# A nanobody against the helical face of an antitoxin domain

A helical surface that mixes nonpolar side chains, charged groups and exposed backbone poses a problem of balance: a binder must cover the oily parts while compensating any polar group it takes away from water. The target here is an antitoxin Xre/MbcA/ParS-like toxin-binding domain-containing protein from Pseudomonadota. All structures and changes in binding are computed, not measured.

Target sequence: MTHAQLAQSKVVSGFVDSLQEPRTPYISPKRLSQALGVKVANLAQLTGVHRNTLRNPSSERLQGRMREMVKVISAATELTGDVDKAIYWYRNEPIADYGHRTAAELVAGGQVEAVLAFIRDLENGARG

Starting nanobody: QLQLVESGGGLVQPGGSLRLSCEASGFTVSTSPMGWYRQAPGKQRELVAFIIIDGSTGYADSVKGRFTISRDNAKNTVYLQMNSLRPEDTAIYYCAKSEFVLSVRLESGYKYWGKGTPVTVSS

Predicted complex (target, then binder):
């Protein structure tokens, strides 16, 4: 494991840790929305859940969707070296191979594995 | 056709400053991640700095605090301001265009390269 890989791992683990409320195993919707630069209410759109699901922050449906978002952002952070640049990409950069949709749009639509495959292809240089 | 043309290199004393310019044609610099690489004699080419579409930047540890990447969208130009130059900064400096934000730290993600501008830091 290189110095660069250790530094990236620390950045990613620090990000993931920052999203949990103290003494709970759950991702905080408030902390995740703050990291993304959106209002908590907007998480319904980003997670693809109904707004009523946000009333129960510990619901498995919401938590599962937030874990998928965090997984994608974490994988991107290993490439950018910086969580903020990964979040910029996640929300803003169109992916040509997927109809110029962003990673956020694809994840909200349930296409998490497609986005993860895209990231792996970039890591391996397959997409150039 | 996409082109990147670097300029501003030269001979400078240790502690001095230089500003490198990279004029782009065939695309708009604000729509792509852009980077500066350098290659010293006998060494591998290394990333120095990058700027992504929203204007945020990143730097190699060896140049943080001394070098600043910026861009002027009206002139379609990317700059590298190099201050407090040291002999180990001696290299050919290359401007490069990346396809994706995610590949901004991967040399293989830069598909278009300038011919380079030499910088020598010496007494």
């Amino acid at each position: 494991m290189t110095h660069a890989q250790l530094a990236q791992s620390k950045v990613v683990s620090g990000f993931v840790d920052s999203l949990q409320e103290p003494r709970t195993p759950y991702i905080s919707p408030k902390r995740l929305s703050q990291a993304l630069g959106v209002k908590v209410a907007n998480l319904a759109q980003l997670t693809g859940v109904h707004r009523n699901t946000l009333r129960n922050p510990s619901s498995e449906r919401l938590q599962g969707r937030m874990r998928e978002m965090v997984k994608v952002i974490s994988a991107a952070t290993e490439l950018t070296g910086d969580v903020d640049k990964a979040i910029y990409w996640y929300r803003n950069e169109p992916i040509a191979d997927y109809g110029h949709r962003t990673a956020a749009e694809l994840v909200a639509g349930g296409q998490v594995e497609a986005v993860l495959a895209f990231i792996r292809d970039l890591e391996n240089g397959a997409r150039g | 056709q996409l082109q990147l043309v670097e300029s501003g290199g030269g001979l400078v004393q240790p502690g001095g400053s230089l500003r490198l310019s990279c004029e782009a044609s065939g695309f708009t610099v604000s729509t792509s991640p852009m980077g500066w690489y350098r290659q010293a004699p006998g060494k591998q080419r290394e990333l120095v700095a990058f700027i992504i579409i929203d204007g945020s930047t990143g730097y190699a540890d060896s140049v943080k605090g001394r070098f600043t990447i910026s861009r002027d969208n009206a002139k379609n130009t990317v700059y590298l301001q190099m201050n407090s130059l040291r002999p180990e900064d001696t290299a050919i400096y290359y401007c490069a265009k990346s396809e994706f934000v995610l590949s901004v730290r991967l040399e293989s993600g830069y598909k278009y390269w300038g011919k380079g501008t030499p910088v020598t830091v010496s007494s």

Numbering is sequential along each chain and follows no antibody scheme. The nanobody approaches through its CDR2 and CDR3 loops, and each round compares one mutation with the best design so far.

## CDR3 against the helices

Round 1 makes Val101Phe. The binder's valine rests against target Tyr88, Trp89 and Glu93, and its backbone hydrogen-bonds to Glu93. Predicted affinity is lower. The variant cannot be placed reliably, perhaps because the ring is too bulky for this spot.

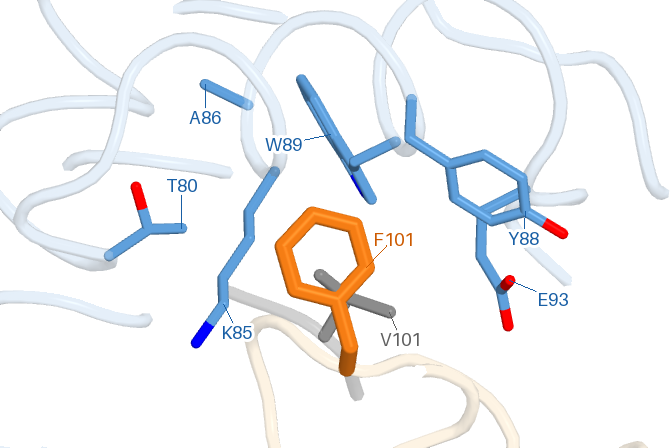
Val101Phe near target Tyr88, Trp89 and Glu93, with the old side chain gray, the new one orange and target residues blue. These views use one predicted model apiece and draw its polar contacts as dashes; the description keeps to bonds found in a majority of the models.

Round 2, Leu106Thr, replaces a leucine that grazes target Leu79 and Leu122. The variant ranks lower. Its binding geometry is uncertain, but even light nonpolar cover for those leucines may be useful.

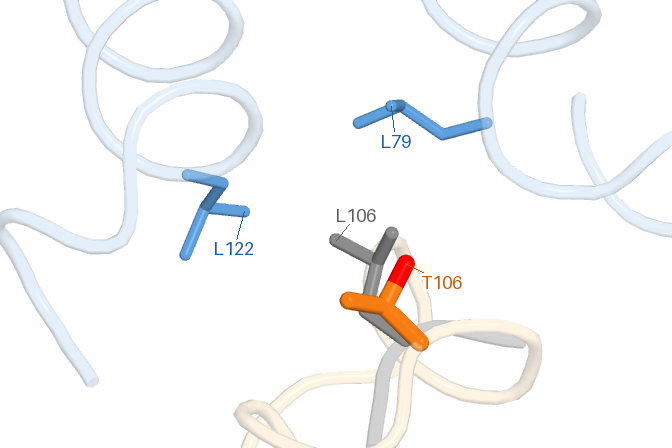
Leu106Thr, overlaid on the earlier pose, beside target Leu79 and Leu122.

In round 3, Phe100Leu removes a ring that lies against target Leu122. The predicted effect is negative. No dependable pose emerges, and the contacts leave the cause open.

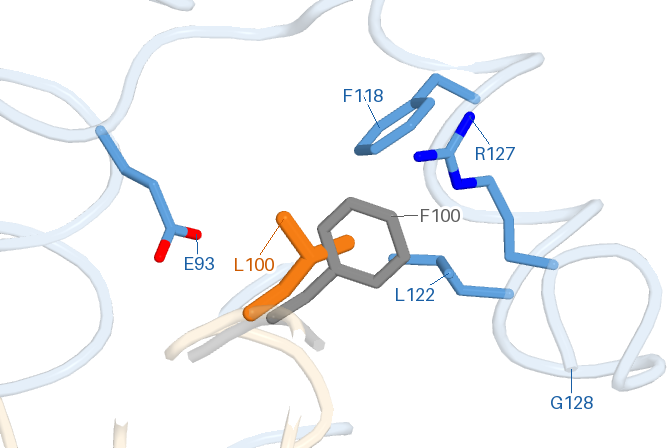
Phe100Leu with target Glu93, Phe118 and Leu122.

Round 4 tries Arg105Gly. The arginine hydrogen-bonds to the backbone of target Leu79 and lies along Thr80 and Gly81. Predicted binding is weaker, so the starting design stands. The pose is unresolved; glycine presumably gives up these contacts and loosens the loop.

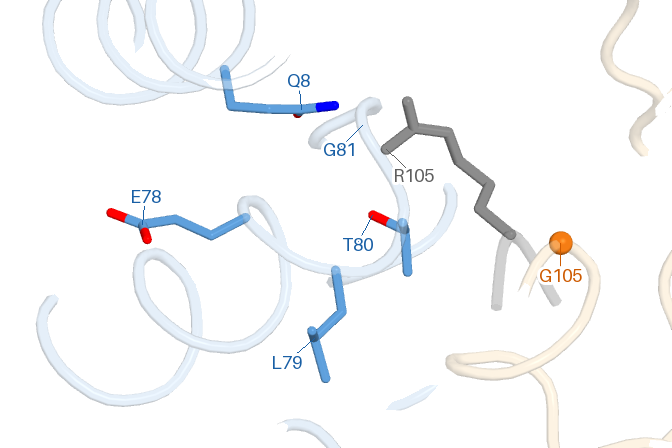
Arg105Gly, overlaid on the earlier pose, near target Leu79, Thr80 and Gly81.

## The Tyr88 flank and the Leu122 patch

Round 5 brings Ile53Pro to CDR2, where the isoleucine contacts target Tyr88. The design ranks higher, and the mutation is carried forward. Proline keeps that contact, while binder Arg105 loses its hydrogen bond to target Leu79. The contacts alone do not explain the gain, though proline may stiffen the loop in a suitable shape.

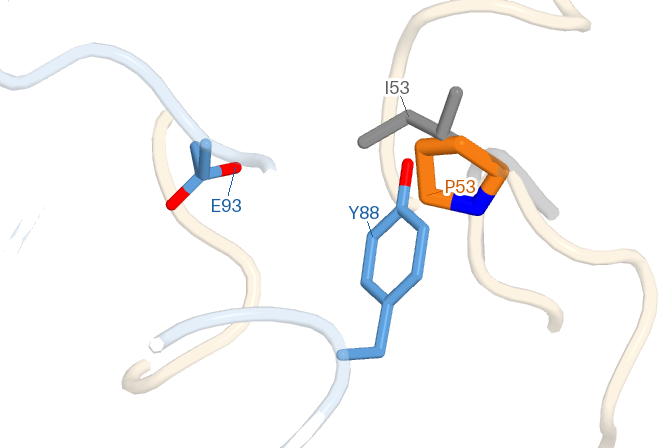
Ile53Pro with target Tyr88 and Glu93.

Round 6, Leu102Tyr, alters a side chain nestled among target Ala76, Leu79, Trp89, Phe118 and Leu122. Predicted affinity is far lower. No convincing placement results, and this nonpolar pocket probably lacks both room for the ring and a partner for its hydroxyl.

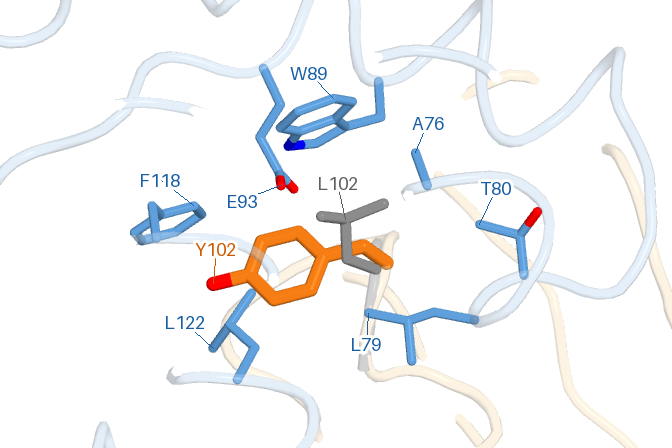
Leu102Tyr, overlaid on the earlier pose, among target Ala76, Leu79, Trp89, Phe118 and Leu122.

In round 7, Phe50Trp enlarges a ring that leans on target Lys85. The ranking is essentially unchanged, and phenylalanine stays. Tryptophan only brushes the lysine, so its extra surface appears to go unused.

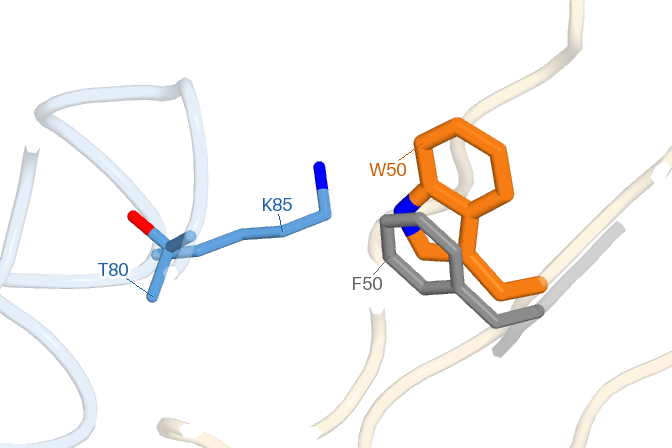
Phe50Trp beside target Thr80 and Lys85.

Round 8 makes Leu106Asp, at a leucine now in faint contact with target Leu79, Leu122 and Glu123. The predicted effect is strongly negative. The variant has no reliable pose. As with threonine, nonpolar cover is probably lost, and the carboxylate may also repel Glu123.

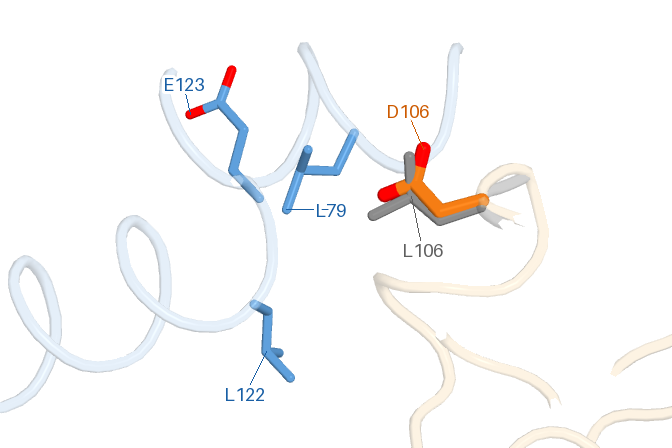
Leu106Asp, overlaid on the earlier pose, near target Leu79, Leu122 and Glu123.

Round 9, Phe100Arg, replaces a ring that now meets target Phe118 and Leu122. Predicted binding is much stronger, making this the best design so far. Arginine touches the same residues, and binder Arg105 regains its hydrogen bond to the backbone of target Leu79. A side chain with a polar end may suit this position, near target Glu93, better than phenylalanine or leucine does.

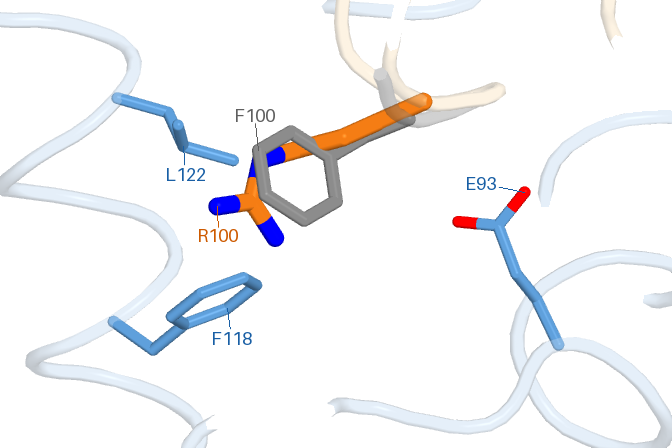
Phe100Arg with target Glu93, Phe118 and Leu122.

In round 10, Ser56Glu changes a CDR2 serine that just reaches target Lys85. The variant ranks far lower. Its placement is uncertain, but repulsion from nearby target Asp82 and Asp84 could outweigh any attraction to the lysine.

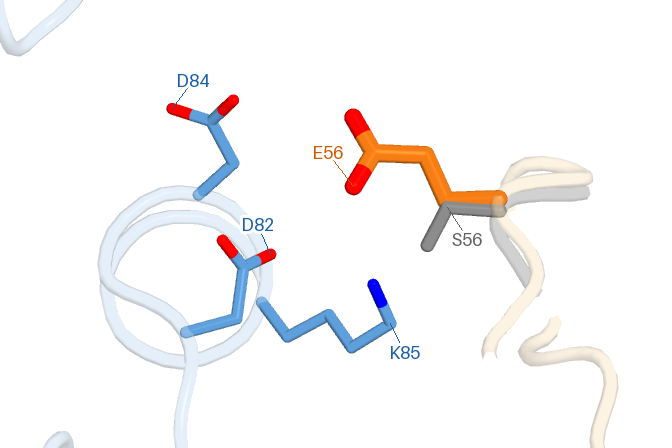
Ser56Glu near target Asp82, Asp84 and Lys85.

Round 11, Arg100Ser, shortens the side chain lying against target Phe118 and Leu122. Predicted affinity is about the same, and arginine is retained. Serine trades those contacts for a hydrogen bond to target Glu93, while binder Val101 gains contact with target Lys85. Positive charge therefore seems dispensable here, and polarity may be the shared advantage.

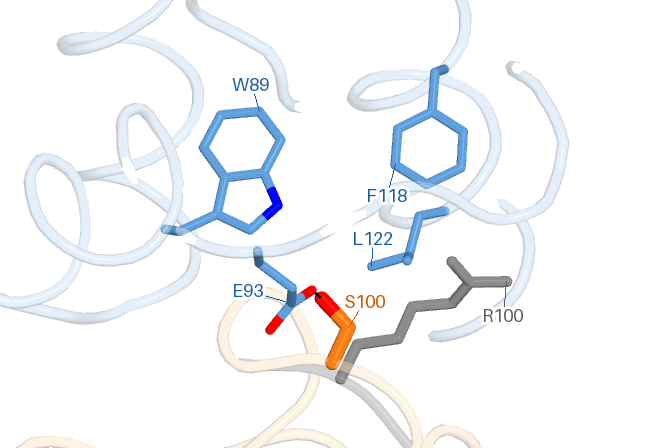
Arg100Ser with target Trp89, Glu93, Phe118 and Leu122.

## The target's C-terminal helix

Round 12 makes Ser103Glu, at a serine that skims target Leu122. The predicted effect is neutral, so serine stays. Glutamate sits more fully against Leu122, and binder Leu102 picks up contact with target Phe118. The cost of placing a charge beside nonpolar surface may cancel the added packing.

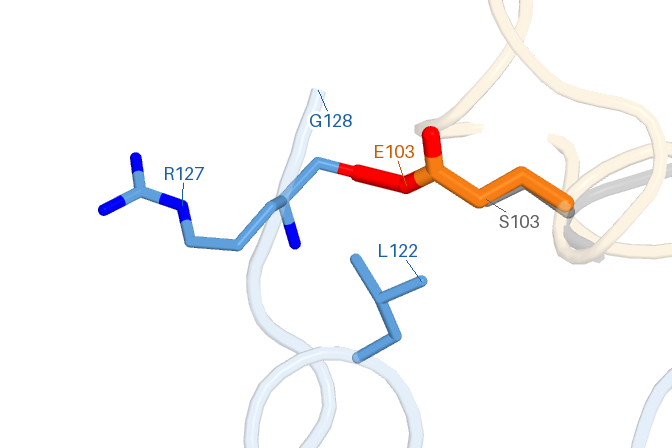
Ser103Glu near target Leu122, Arg127 and Gly128.

Round 13 tries Ser103Leu on the same serine at the edge of target Leu122. Predicted affinity is higher, and the mutation is kept. Leucine covers target Leu122 and Ala126, binder Leu106 meets target Arg127, and binder Ser108 hydrogen-bonds to the backbone of Ala126. Binder Arg105 shifts its hydrogen bond from the backbone of target Leu79 to that of Thr80. A nonpolar side chain plausibly helps seat the loop along this helix.

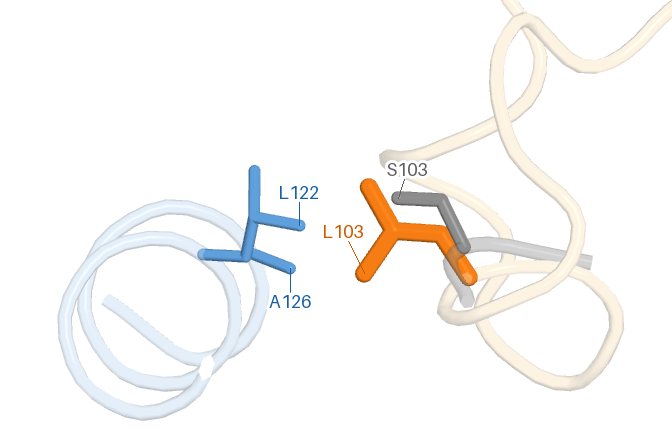
Ser103Leu with target Leu122 and Ala126.

## The rim around Thr80 and Tyr88

In round 14, Arg105Leu replaces the arginine that lies along target Thr80 and Gly81 and bonds to the Thr80 backbone. Predicted binding is far weaker. The complex is poorly defined, possibly because a leucine side chain cannot donate a hydrogen bond.

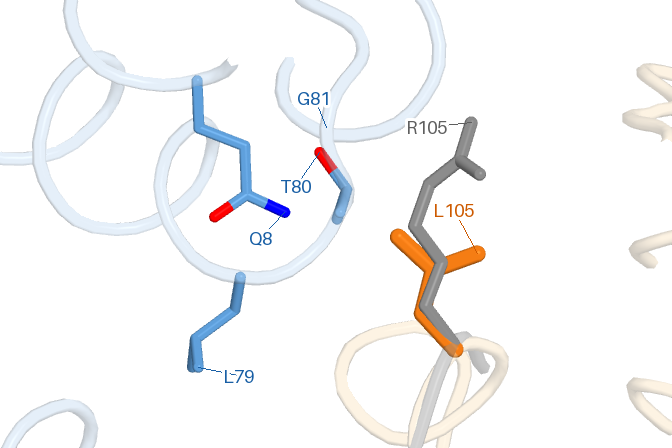
Arg105Leu, overlaid on the earlier pose, near target Gln8, Leu79, Thr80 and Gly81.

Round 15, Arg105Ile, puts a beta-branched residue in place of the same arginine beside target Thr80 and Gly81. It too ranks far lower, again without a trustworthy pose. Together with glycine and leucine, it suggests that the exposed backbone at this helix end prefers a long hydrogen-bond donor.

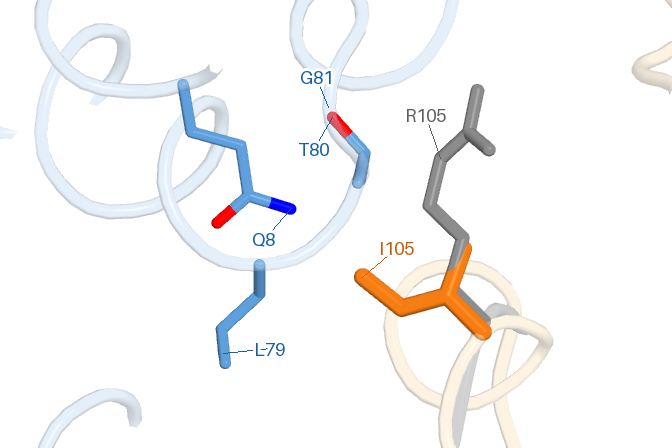
Arg105Ile, overlaid on the earlier pose, near target Gln8, Leu79, Thr80 and Gly81.

Round 16 makes Asp54Thr, where the binder's aspartate rests against target Tyr88. The predicted effect is strongly negative, and aspartate stays. Threonine still touches Tyr88. Binder Ser56 and Arg105 gain hydrogen bonds to target Lys85 and the Leu79 backbone, respectively, while binder Leu106 loses contact with target Arg127. These shifts do not readily explain so large a loss.

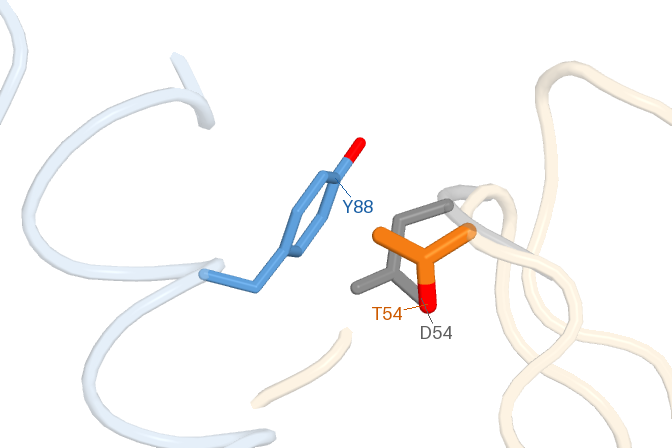
Asp54Thr beside target Tyr88.

## The assembled interface

The best design overall carries Ile53Pro, Phe100Arg and Ser103Leu. It ranks far higher than the start, and its interface is modelled with confidence.

Final sequence: QLQLVESGGGLVQPGGSLRLSCEASGFTVSTSPMGWYRQAPGKQRELVAFIIPDGSTGYADSVKGRFTISRDNAKNTVYLQMNSLRPEDTAIYYCAKSERVLLVRLESGYKYWGKGTPVTVSS

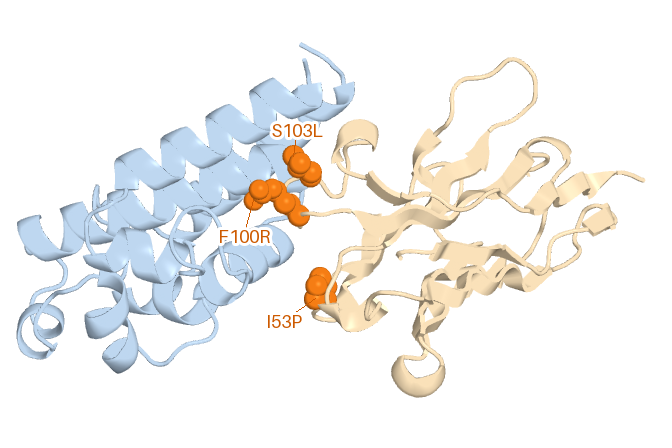
The final complex, with the target pale blue, the binder pale orange and side chains that differ from the start as orange spheres.

The predictions favor an aliphatic core in the binder's CDR3: Val101 against target Tyr88 and Trp89, Leu102 in the pocket lined by target Ala76, Leu79, Trp89 and Leu122, and binder Leu103 and Leu106 along the C-terminal helix. Around that core they favor polar residues, with Arg105 reaching the target backbone near Thr80 and either arginine or serine at position 100. In CDR2 they favor Pro53 and Asp54 against target Tyr88, while position 50 accepts phenylalanine or tryptophan.

In the binder, the predictions disfavor aromatic bulk at 101 and 102, phenylalanine or leucine at 100, polar residues at 106, glycine or aliphatic residues at 105, threonine at 54 and glutamate at 56.